# An antibody Fv against a 2Fe-2S ferredoxin-type domain

The target, a 2Fe-2S ferredoxin-type domain-containing protein from a Flavobacteriaceae bacterium: MNDEAFLKIILDGQENVLTIDSSKTILDWALDNEIDAPYSCQGGACCTCIARLKNGEVEMSENSILSQEEIDEGLILTCISIPKTKNILVDYDDI

The starting antibody Fv: VH: EVQLVESGGGLIQPGGSLRLSCVVSGFYVHRREMSWIRQAPGKGLEWVSVILVLGETYYADSVKGRFTISRDSSQNTLYLQMNSLRAEDTAVYYCARKNGQYGAWGQGTLVTVSS VL: DIQMTQSPSPLSASVGDRVTITCQASQDISNYLNWYQQKPGKAPKLLIHDATSLEAGVPSRFSGSGSGTDFTFTISSLQPEDIATYYCQQGYSNTGTFGGGTKVEIK

Predicted structure:
Amino acid sequence: MNDEAFLKIILDGQENVLTIDSSKTILDWALDNEIDAPYSCQGGACCTCIARLKNGEVEMSENSILSQEEIDEGLILTCISIPKTKNILVDYDDI
Amino acid sequence: EVQLVESGGGLIQPGGSLRLSCVVSGFYVHRREMSWIRQAPGKGLEWVSVILVLGETYYADSVKGRFTISRDSSQNTLYLQMNSLRAEDTAVYYCARKNGQYGAWGQGTLVTVSS
Amino acid sequence: DIQMTQSPSPLSASVGDRVTITCQASQDISNYLNWYQQKPGKAPKLLIHDATSLEAGVPSRFSGSGSGTDFTFTISSLQPEDIATYYCQQGYSNTGTFGGGTKVEIK
């Protein structure tokens, strides 16, 4: 009921709208719905999963990559971003 | 549909230069980590270089200082500039997209360095 | 650089045999180990990522195990179409080094 949220993802010039909740990261929601989202989980920093948050809020765990200035400009690491609002717009093409 | 197409290979003398190109489609070249991987005749795969999403580059020790990876987002193309070529650089050069691992590859372009 | 040592190379087996290929990393790479198949004249094909995860469409006779420094790739029952060279590759660092390869042939 009130736990549903809506995630719009812009990637490679395409829009996708997903019904989500706060149980998984933005990246995991994209991948579980067969969206070819960029990531690198191979032992290094996850800067490949970077995107711009254009609407809504997320909580990022253990960010060691983005500066506060970059976060203030709306950049997120989707591999560690948990959705926190009912409507979220993430743009992989605007970085 | 994801496609990667290499070009620019050929026969070159030691000490020469070549630039390889990889035109990609189905994704933006700058939104993925992109690598060059080579294979000498009858030999194994050797990672050569990677360019990360934010532009950082890394090179194998064997090519460092001689090869330069780059990209042009307006042409959706990855490049490998190869200078001071040596006989041991003879190989098929693959362009590969890294998304966690190398799931998408081109078919390769042959570079032969011979006197 | 992380060195990847792969064995055996080469390997001959009969159809139906269980084939085992090992890969050892020079340092702990957690589970960031991938396996590729390459047939002559073709680009490599990813079979297994992150030590154990099968790519979509890859037959269930292929499997991977291990973590840390020691990894194993297994073909449970070798088929004629499995003639190829197999490579491990560490995805832990940005350099992404490959093992030396194991050429699998049918006796």

The site consisted mostly of target loops. It included acidic Asp12, Asp36 and Asp93, the stretch from Pro38 to Gly43, and Thr48, Ile50, Tyr92 and Ile95. The binder's heavy chain (HC) made most of the contacts, with the light chain (LC) lying beside target Cys41.

Binder residues carry HC or LC below, and unprefixed residues belong to the target. Numbering is sequential along each chain and follows no antibody scheme. The structures and binding effects, however plausible, were all computed, not measured.

## CDR-H1 and its neighbouring heavy-chain loops

The binder with HC Arg31→Ser and HC Arg32→Ala was predicted to bind far less avidly than the starting design. HC Arg31 had hydrogen-bonded to the backbones of Ile50 and Tyr92 and lain against Tyr92 and Ile95. HC Arg32 had formed salt bridges with Asp12 and Asp36, bonded to the Asp36 backbone and rested on Pro38. The variant could not be placed reliably. Losing both reach and positive charge beside an acidic surface was a likely cause, and the starting design stayed.

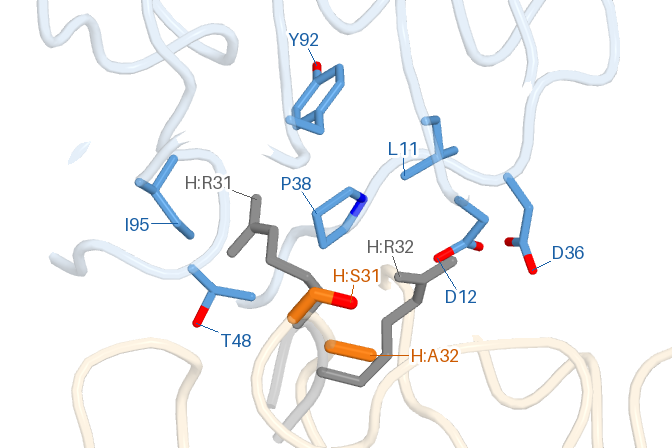
HC Arg31→Ser and HC Arg32→Ala near Asp12, Asp36 and Tyr92, with old side chains gray, new ones orange and target residues blue. These views use one predicted model apiece and draw its polar contacts as dashes; the text follows the consensus of the predictions, so the two can differ.

For HC Arg31→Asn with HC Gly100→Glu, predicted affinity improved over the running best. HC Asn31 exchanged the arginine's contacts for hydrogen bonds to Asp12 and Asp93, natural partners for an amide donor. HC Glu100 lay against Ser40, while the glycine's backbone bond to Tyr39 disappeared. Either mutation could have supplied the gain, and both were carried forward.

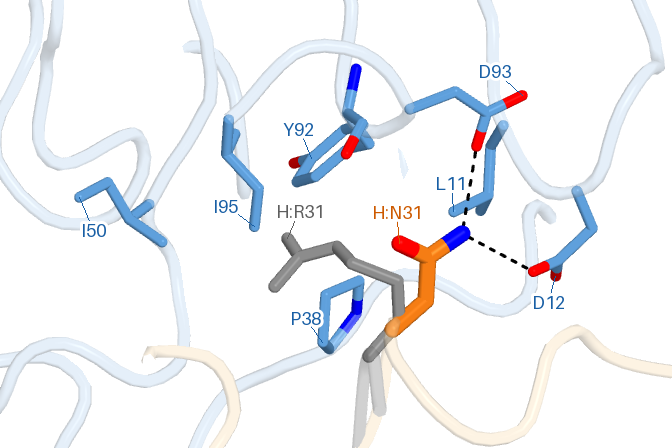
HC Arg31→Asn among Asp12, Ile50, Tyr92 and Asp93.

Engineered into the running best, HC Phe27→Leu and HC Asn31→Trp greatly loosened modelled binding. HC Phe27 had only grazed Asp12, whereas HC Asn31 had bonded to both Asp12 and Asp93. No dependable structure emerged, but a bulky indole probably could not stand in for the small amide between those carboxylates. The pair was dropped.

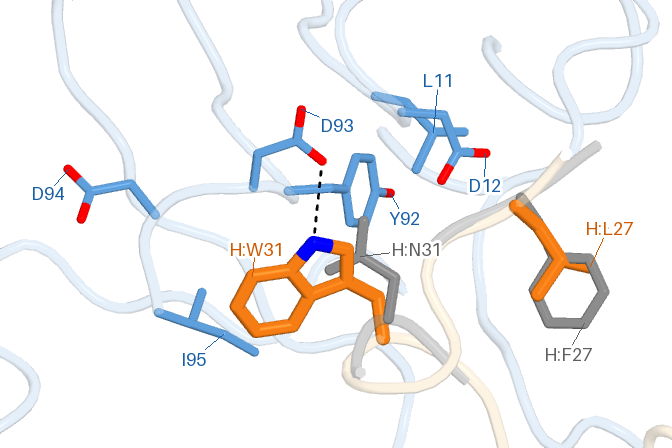
HC Phe27→Leu and HC Asn31→Trp near Asp12, Tyr92 and Asp93.

Following HC Arg32→Tyr and HC Leu54→Pro, the binder was expected to bind far less tightly, and neither mutation was kept. Its position on the target was uncertain. Neutral tyrosine could not reproduce the salt bridges to Asp12 and Asp36, and proline may have distorted CDR-H2 where the leucine had touched Ile50.

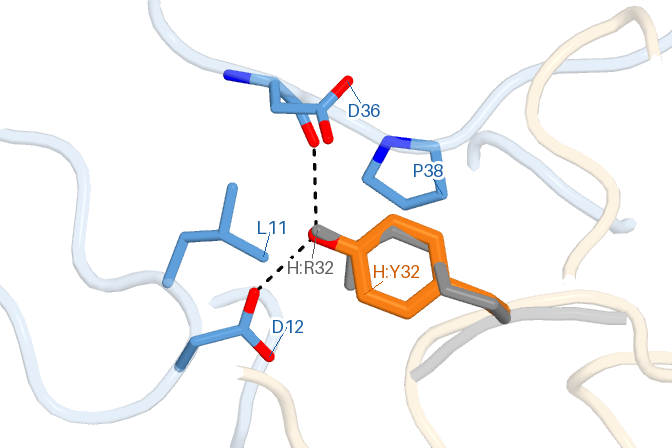
HC Arg32→Tyr beside Asp12, Asp36 and Pro38.

The variant with HC Tyr28→His and HC Asn99→Thr was predicted to bind less avidly than the running best. HC His28 kept the backbone bond and packing with Asp12 and gained a hydrogen bond to Asp93, but lost the tyrosine's packing against Gly13 and Asp93. HC Thr99 still touched Tyr39, although the bond to that residue's backbone gave way to one between its own backbone and Ser40. HC Asn31 also lost its bond to Asp12. The new bonds apparently did not repay these losses, and the variant was set aside.

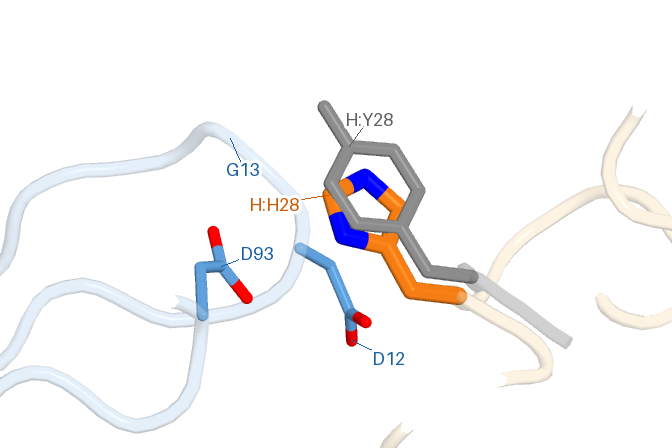
HC Tyr28→His with Asp12, Gly13 and Asp93.

For HC Arg32→His with HC Arg97→Ser, computed affinity declined steeply, leaving the running best unchanged. Both arginines had formed salt bridges with Asp36, and HC Arg32 had reached Asp12 as well. The complex could not be modelled with confidence, plausibly because serine and a mostly neutral histidine left those carboxylates without positive partners.

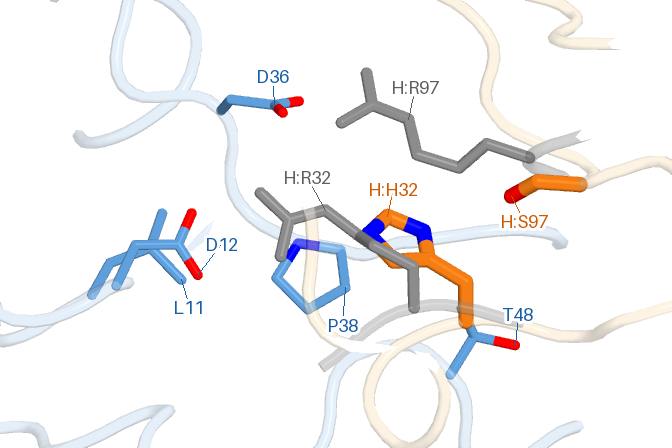
HC Arg32→His and HC Arg97→Ser near Asp12, Asp36 and Pro38.

## The light-chain flank and the Asp36 to Cys41 loop

Introduced into the running best, LC Asn94→Asp left predicted binding about the same. Neither residue made a lasting target contact from this CDR-L3 position, which fitted the small consequence of adding a charge there. The mutation was not adopted in this background.

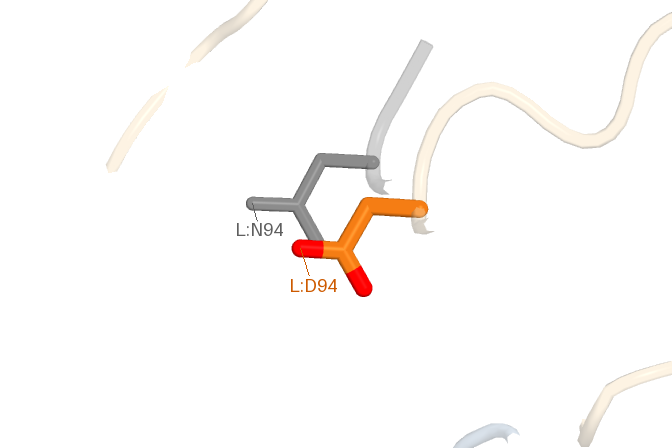
LC Asn94→Asp, with no target residue close enough to be drawn.

Following HC Arg32→Leu and HC Asn99→Asp, the binder was expected to hold the target far less tightly, and the pair was discarded. No trustworthy arrangement was found. Leucine offered no charge to Asp12 and Asp36. Aspartate lacked the amide donor that had probably bonded HC Asn99 to the Tyr39 backbone, and it brought negative charge toward an already acidic protein.

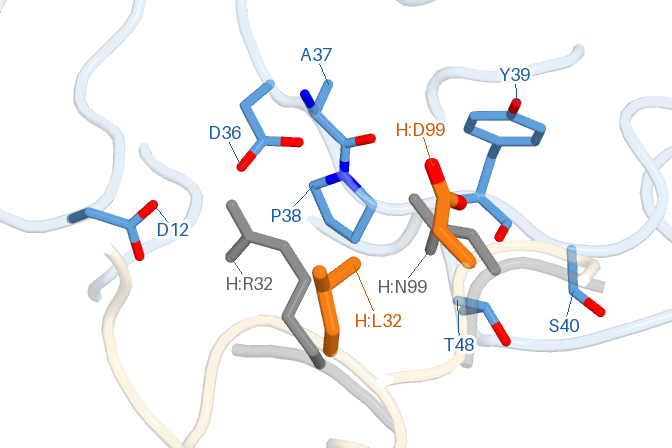
HC Arg32→Leu and HC Asn99→Asp, laid onto the earlier design's pose, near Asp12, Asp36 and Tyr39.

The binder with HC Arg32→Tyr and LC Tyr32→Phe was predicted to bind far less avidly than the running best. HC Tyr32 hydrogen-bonded to Asp12 and the Asp36 backbone and lay against Asp12 and Pro38, preserving much of the arginine's role except its salt bridges. LC Phe32 touched Cys41 but, without a hydroxyl, lost the bond to its backbone. This suggested that neutral hydrogen bonds were a poor substitute for charge at HC position 32, although the LC mutation may have shared the cost. Neither was retained.

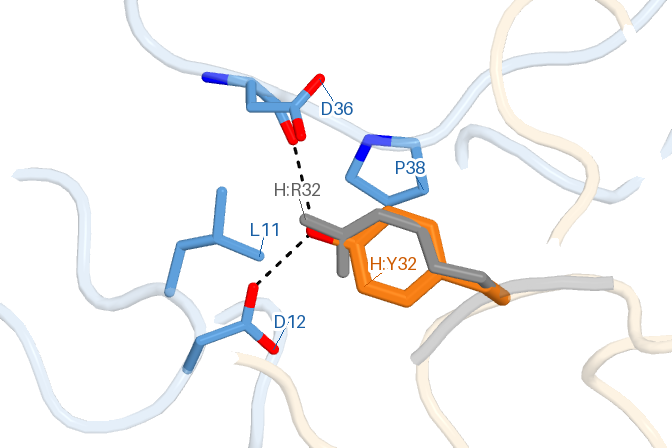
HC Arg32→Tyr with Leu11, Asp12, Asp36 and Pro38.

## The target's C-terminal tail and the Thr48 surface

For HC His30→Arg with HC Glu33→Pro, predicted affinity rose above the running best. The histidine had made no persistent contact, but the longer HC Arg30 reached the backbones of Tyr92 and Asp93 with hydrogen bonds and lay along Ile95. HC Pro33 gave up the glutamate's hydrogen bond to Thr48 while staying against that residue. Both changes also made the loop more positive, which may have suited the acidic target. Both entered the running best.

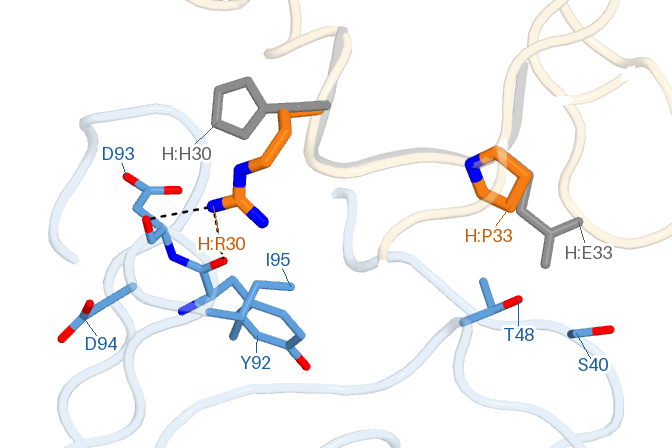
HC His30→Arg and HC Glu33→Pro with Thr48, Tyr92, Asp93 and Ile95.

Built into this design, HC Arg30→Gln and HC Leu54→Phe loosened modelled binding. HC Gln30 had no stable hold on the tail. HC Phe54 touched Ile50, Leu75 and Ile95, where leucine had touched Cys47 and Ile50, and LC Tyr92 gained contact with Gly43. The added packing seemingly failed to offset the lost arginine bonds, so the running best stood.

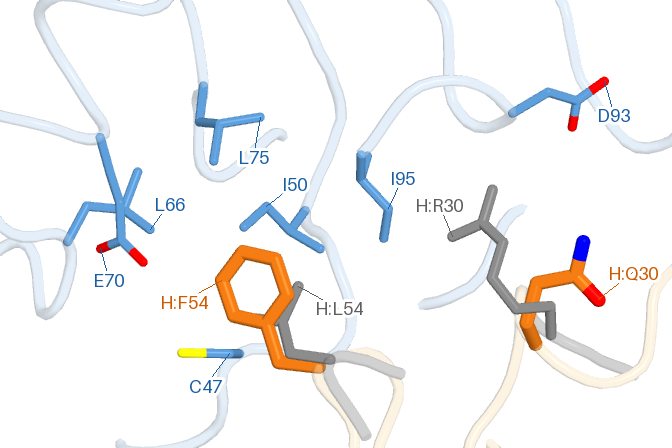
HC Arg30→Gln and HC Leu54→Phe near Cys47, Ile50, Leu75, Asp93 and Ile95.

After HC Arg30→Pro and HC Asn31→Tyr, the binder was expected to bind much less tightly, and both were left behind. No reliable complex was obtained. Proline could not donate the arginine's bonds to the tail, and tyrosine was perhaps too large for the asparagine's place between Asp12 and Asp93.

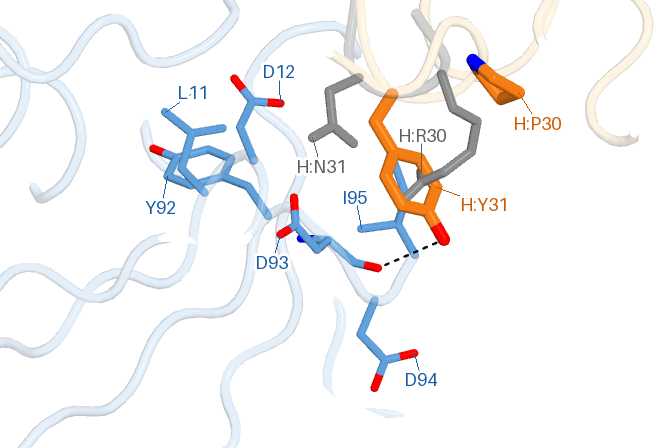
HC Arg30→Pro and HC Asn31→Tyr beside Asp12, Tyr92, Asp93 and Ile95.

The variant with HC Asn31→Arg and HC Glu100→Pro was predicted to bind far less avidly and was not kept. Its placement was unresolved. The mutations removed the amide that bonded to Asp12 and Asp93 and the glutamate that touched Ser40. Because HC Arg31 had fitted in the starting design, size alone was an insufficient explanation. It may now have competed with HC Arg30 for the Tyr92 backbone, or proline may have bent CDR-H3.

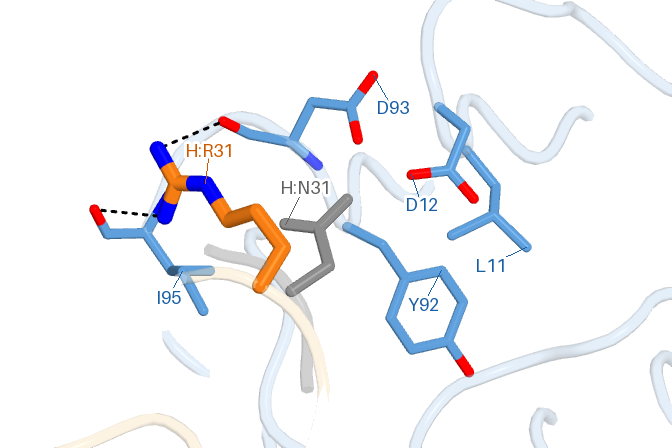
HC Asn31→Arg near Asp12, Tyr92, Asp93 and Ile95.

## The light-chain loops and the CDR-H1 arginines

For LC Asn94→Asp, now in the background containing HC Arg30 and HC Pro33, computed affinity improved over the running best, and the mutation was carried forward. The position still made no lasting target contact, although HC Gln101 gained a hydrogen bond to Tyr39. An indirect effect was possible, but the contacts did not explain why a previously neutral mutation helped here.

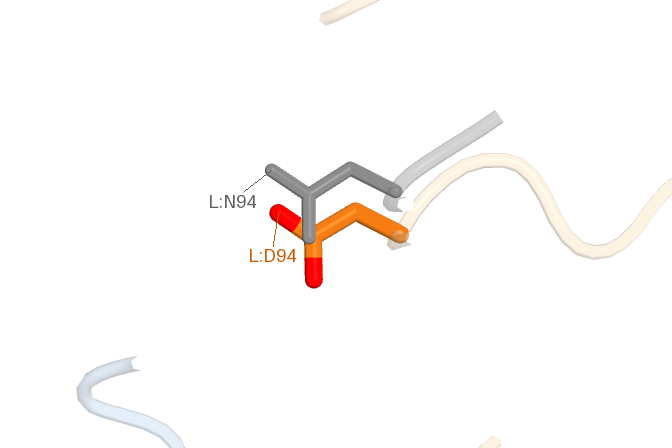
LC Asn94→Asp, with no target residue near enough to appear.

Engineered into the running best, HC Arg30→Asn and HC Arg32→Asn sharply loosened predicted binding and were rejected. The variant had no well-defined position on the target. The short, neutral amides presumably fell short of the Tyr92 and Asp93 backbones, and they could not form salt bridges with Asp12 and Asp36.

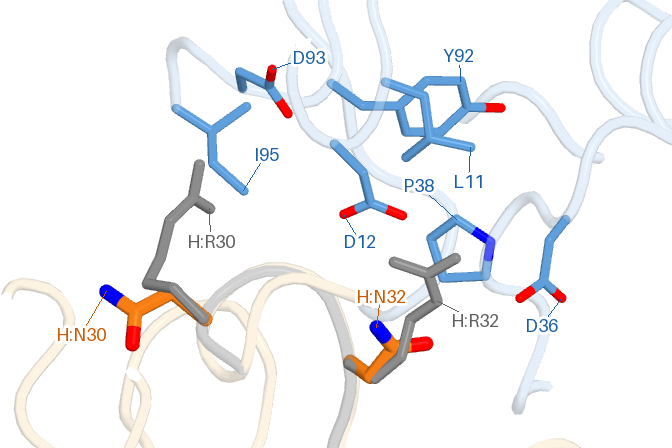
HC Arg30→Asn and HC Arg32→Asn among Asp12, Asp36, Tyr92 and Asp93.

Following LC Tyr32→Trp, the binder was expected to bind less tightly. Tyrosine had hydrogen-bonded to the Cys41 backbone, whereas tryptophan only brushed that residue, and the bond from HC Gln101 to Tyr39 was lost too. This single mutation suggested that a well-placed hydroxyl mattered more than a larger ring. The tyrosine stayed.

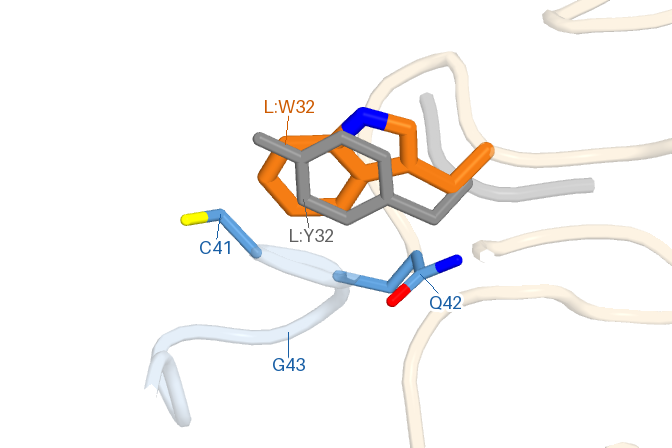
LC Tyr32→Trp beside Cys41, Gln42 and Gly43.

## The whole interface

The best design combined HC His30→Arg, HC Arg31→Asn, HC Glu33→Pro, HC Gly100→Glu and LC Asn94→Asp. It was predicted to bind far better than the start, with a confidently modelled interface.

Its sequence: VH: EVQLVESGGGLIQPGGSLRLSCVVSGFYVRNRPMSWIRQAPGKGLEWVSVILVLGETYYADSVKGRFTISRDSSQNTLYLQMNSLRAEDTAVYYCARKNEQYGAWGQGTLVTVSS VL: DIQMTQSPSPLSASVGDRVTITCQASQDISNYLNWYQQKPGKAPKLLIHDATSLEAGVPSRFSGSGSGTDFTFTISSLQPEDIATYYCQQGYSDTGTFGGGTKVEIK

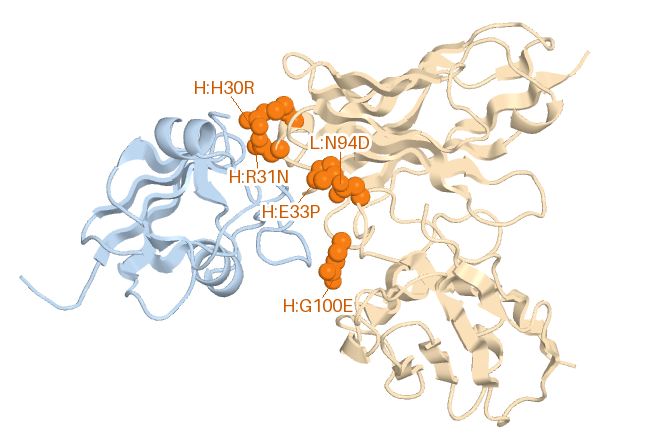
The whole final complex, with the target pale blue, the binder pale orange and the side chains that differ from the start as orange spheres.

The predictions favored positive charge and hydrogen-bond donors facing the target's acidic loops. HC Arg32 paired with Asp12 and Asp36, supported at Asp36 by HC Arg97. A compact amide at HC position 31 linked Asp12 and Asp93, and a long arginine at HC position 30 reached the tail's backbone. Around them, HC Tyr28 covered Asp12, Gly13 and Asp93, nonpolar HC Pro33 and HC Leu54 met the Thr48 and Ile50 surface, and HC Asn99 and HC Gln101 engaged Tyr39. The light chain was best served by tyrosine at LC position 32 and, in the final background, aspartate at LC position 94.

The predictions most consistently disfavored replacing HC Arg32. Variants that lost HC Arg30, put an aromatic ring at HC position 31, or placed proline at HC position 54 or 100 also fared badly. All those changes came paired with another, so their individual costs remained inferences, whereas the penalty for tryptophan at LC position 32 appeared in isolation.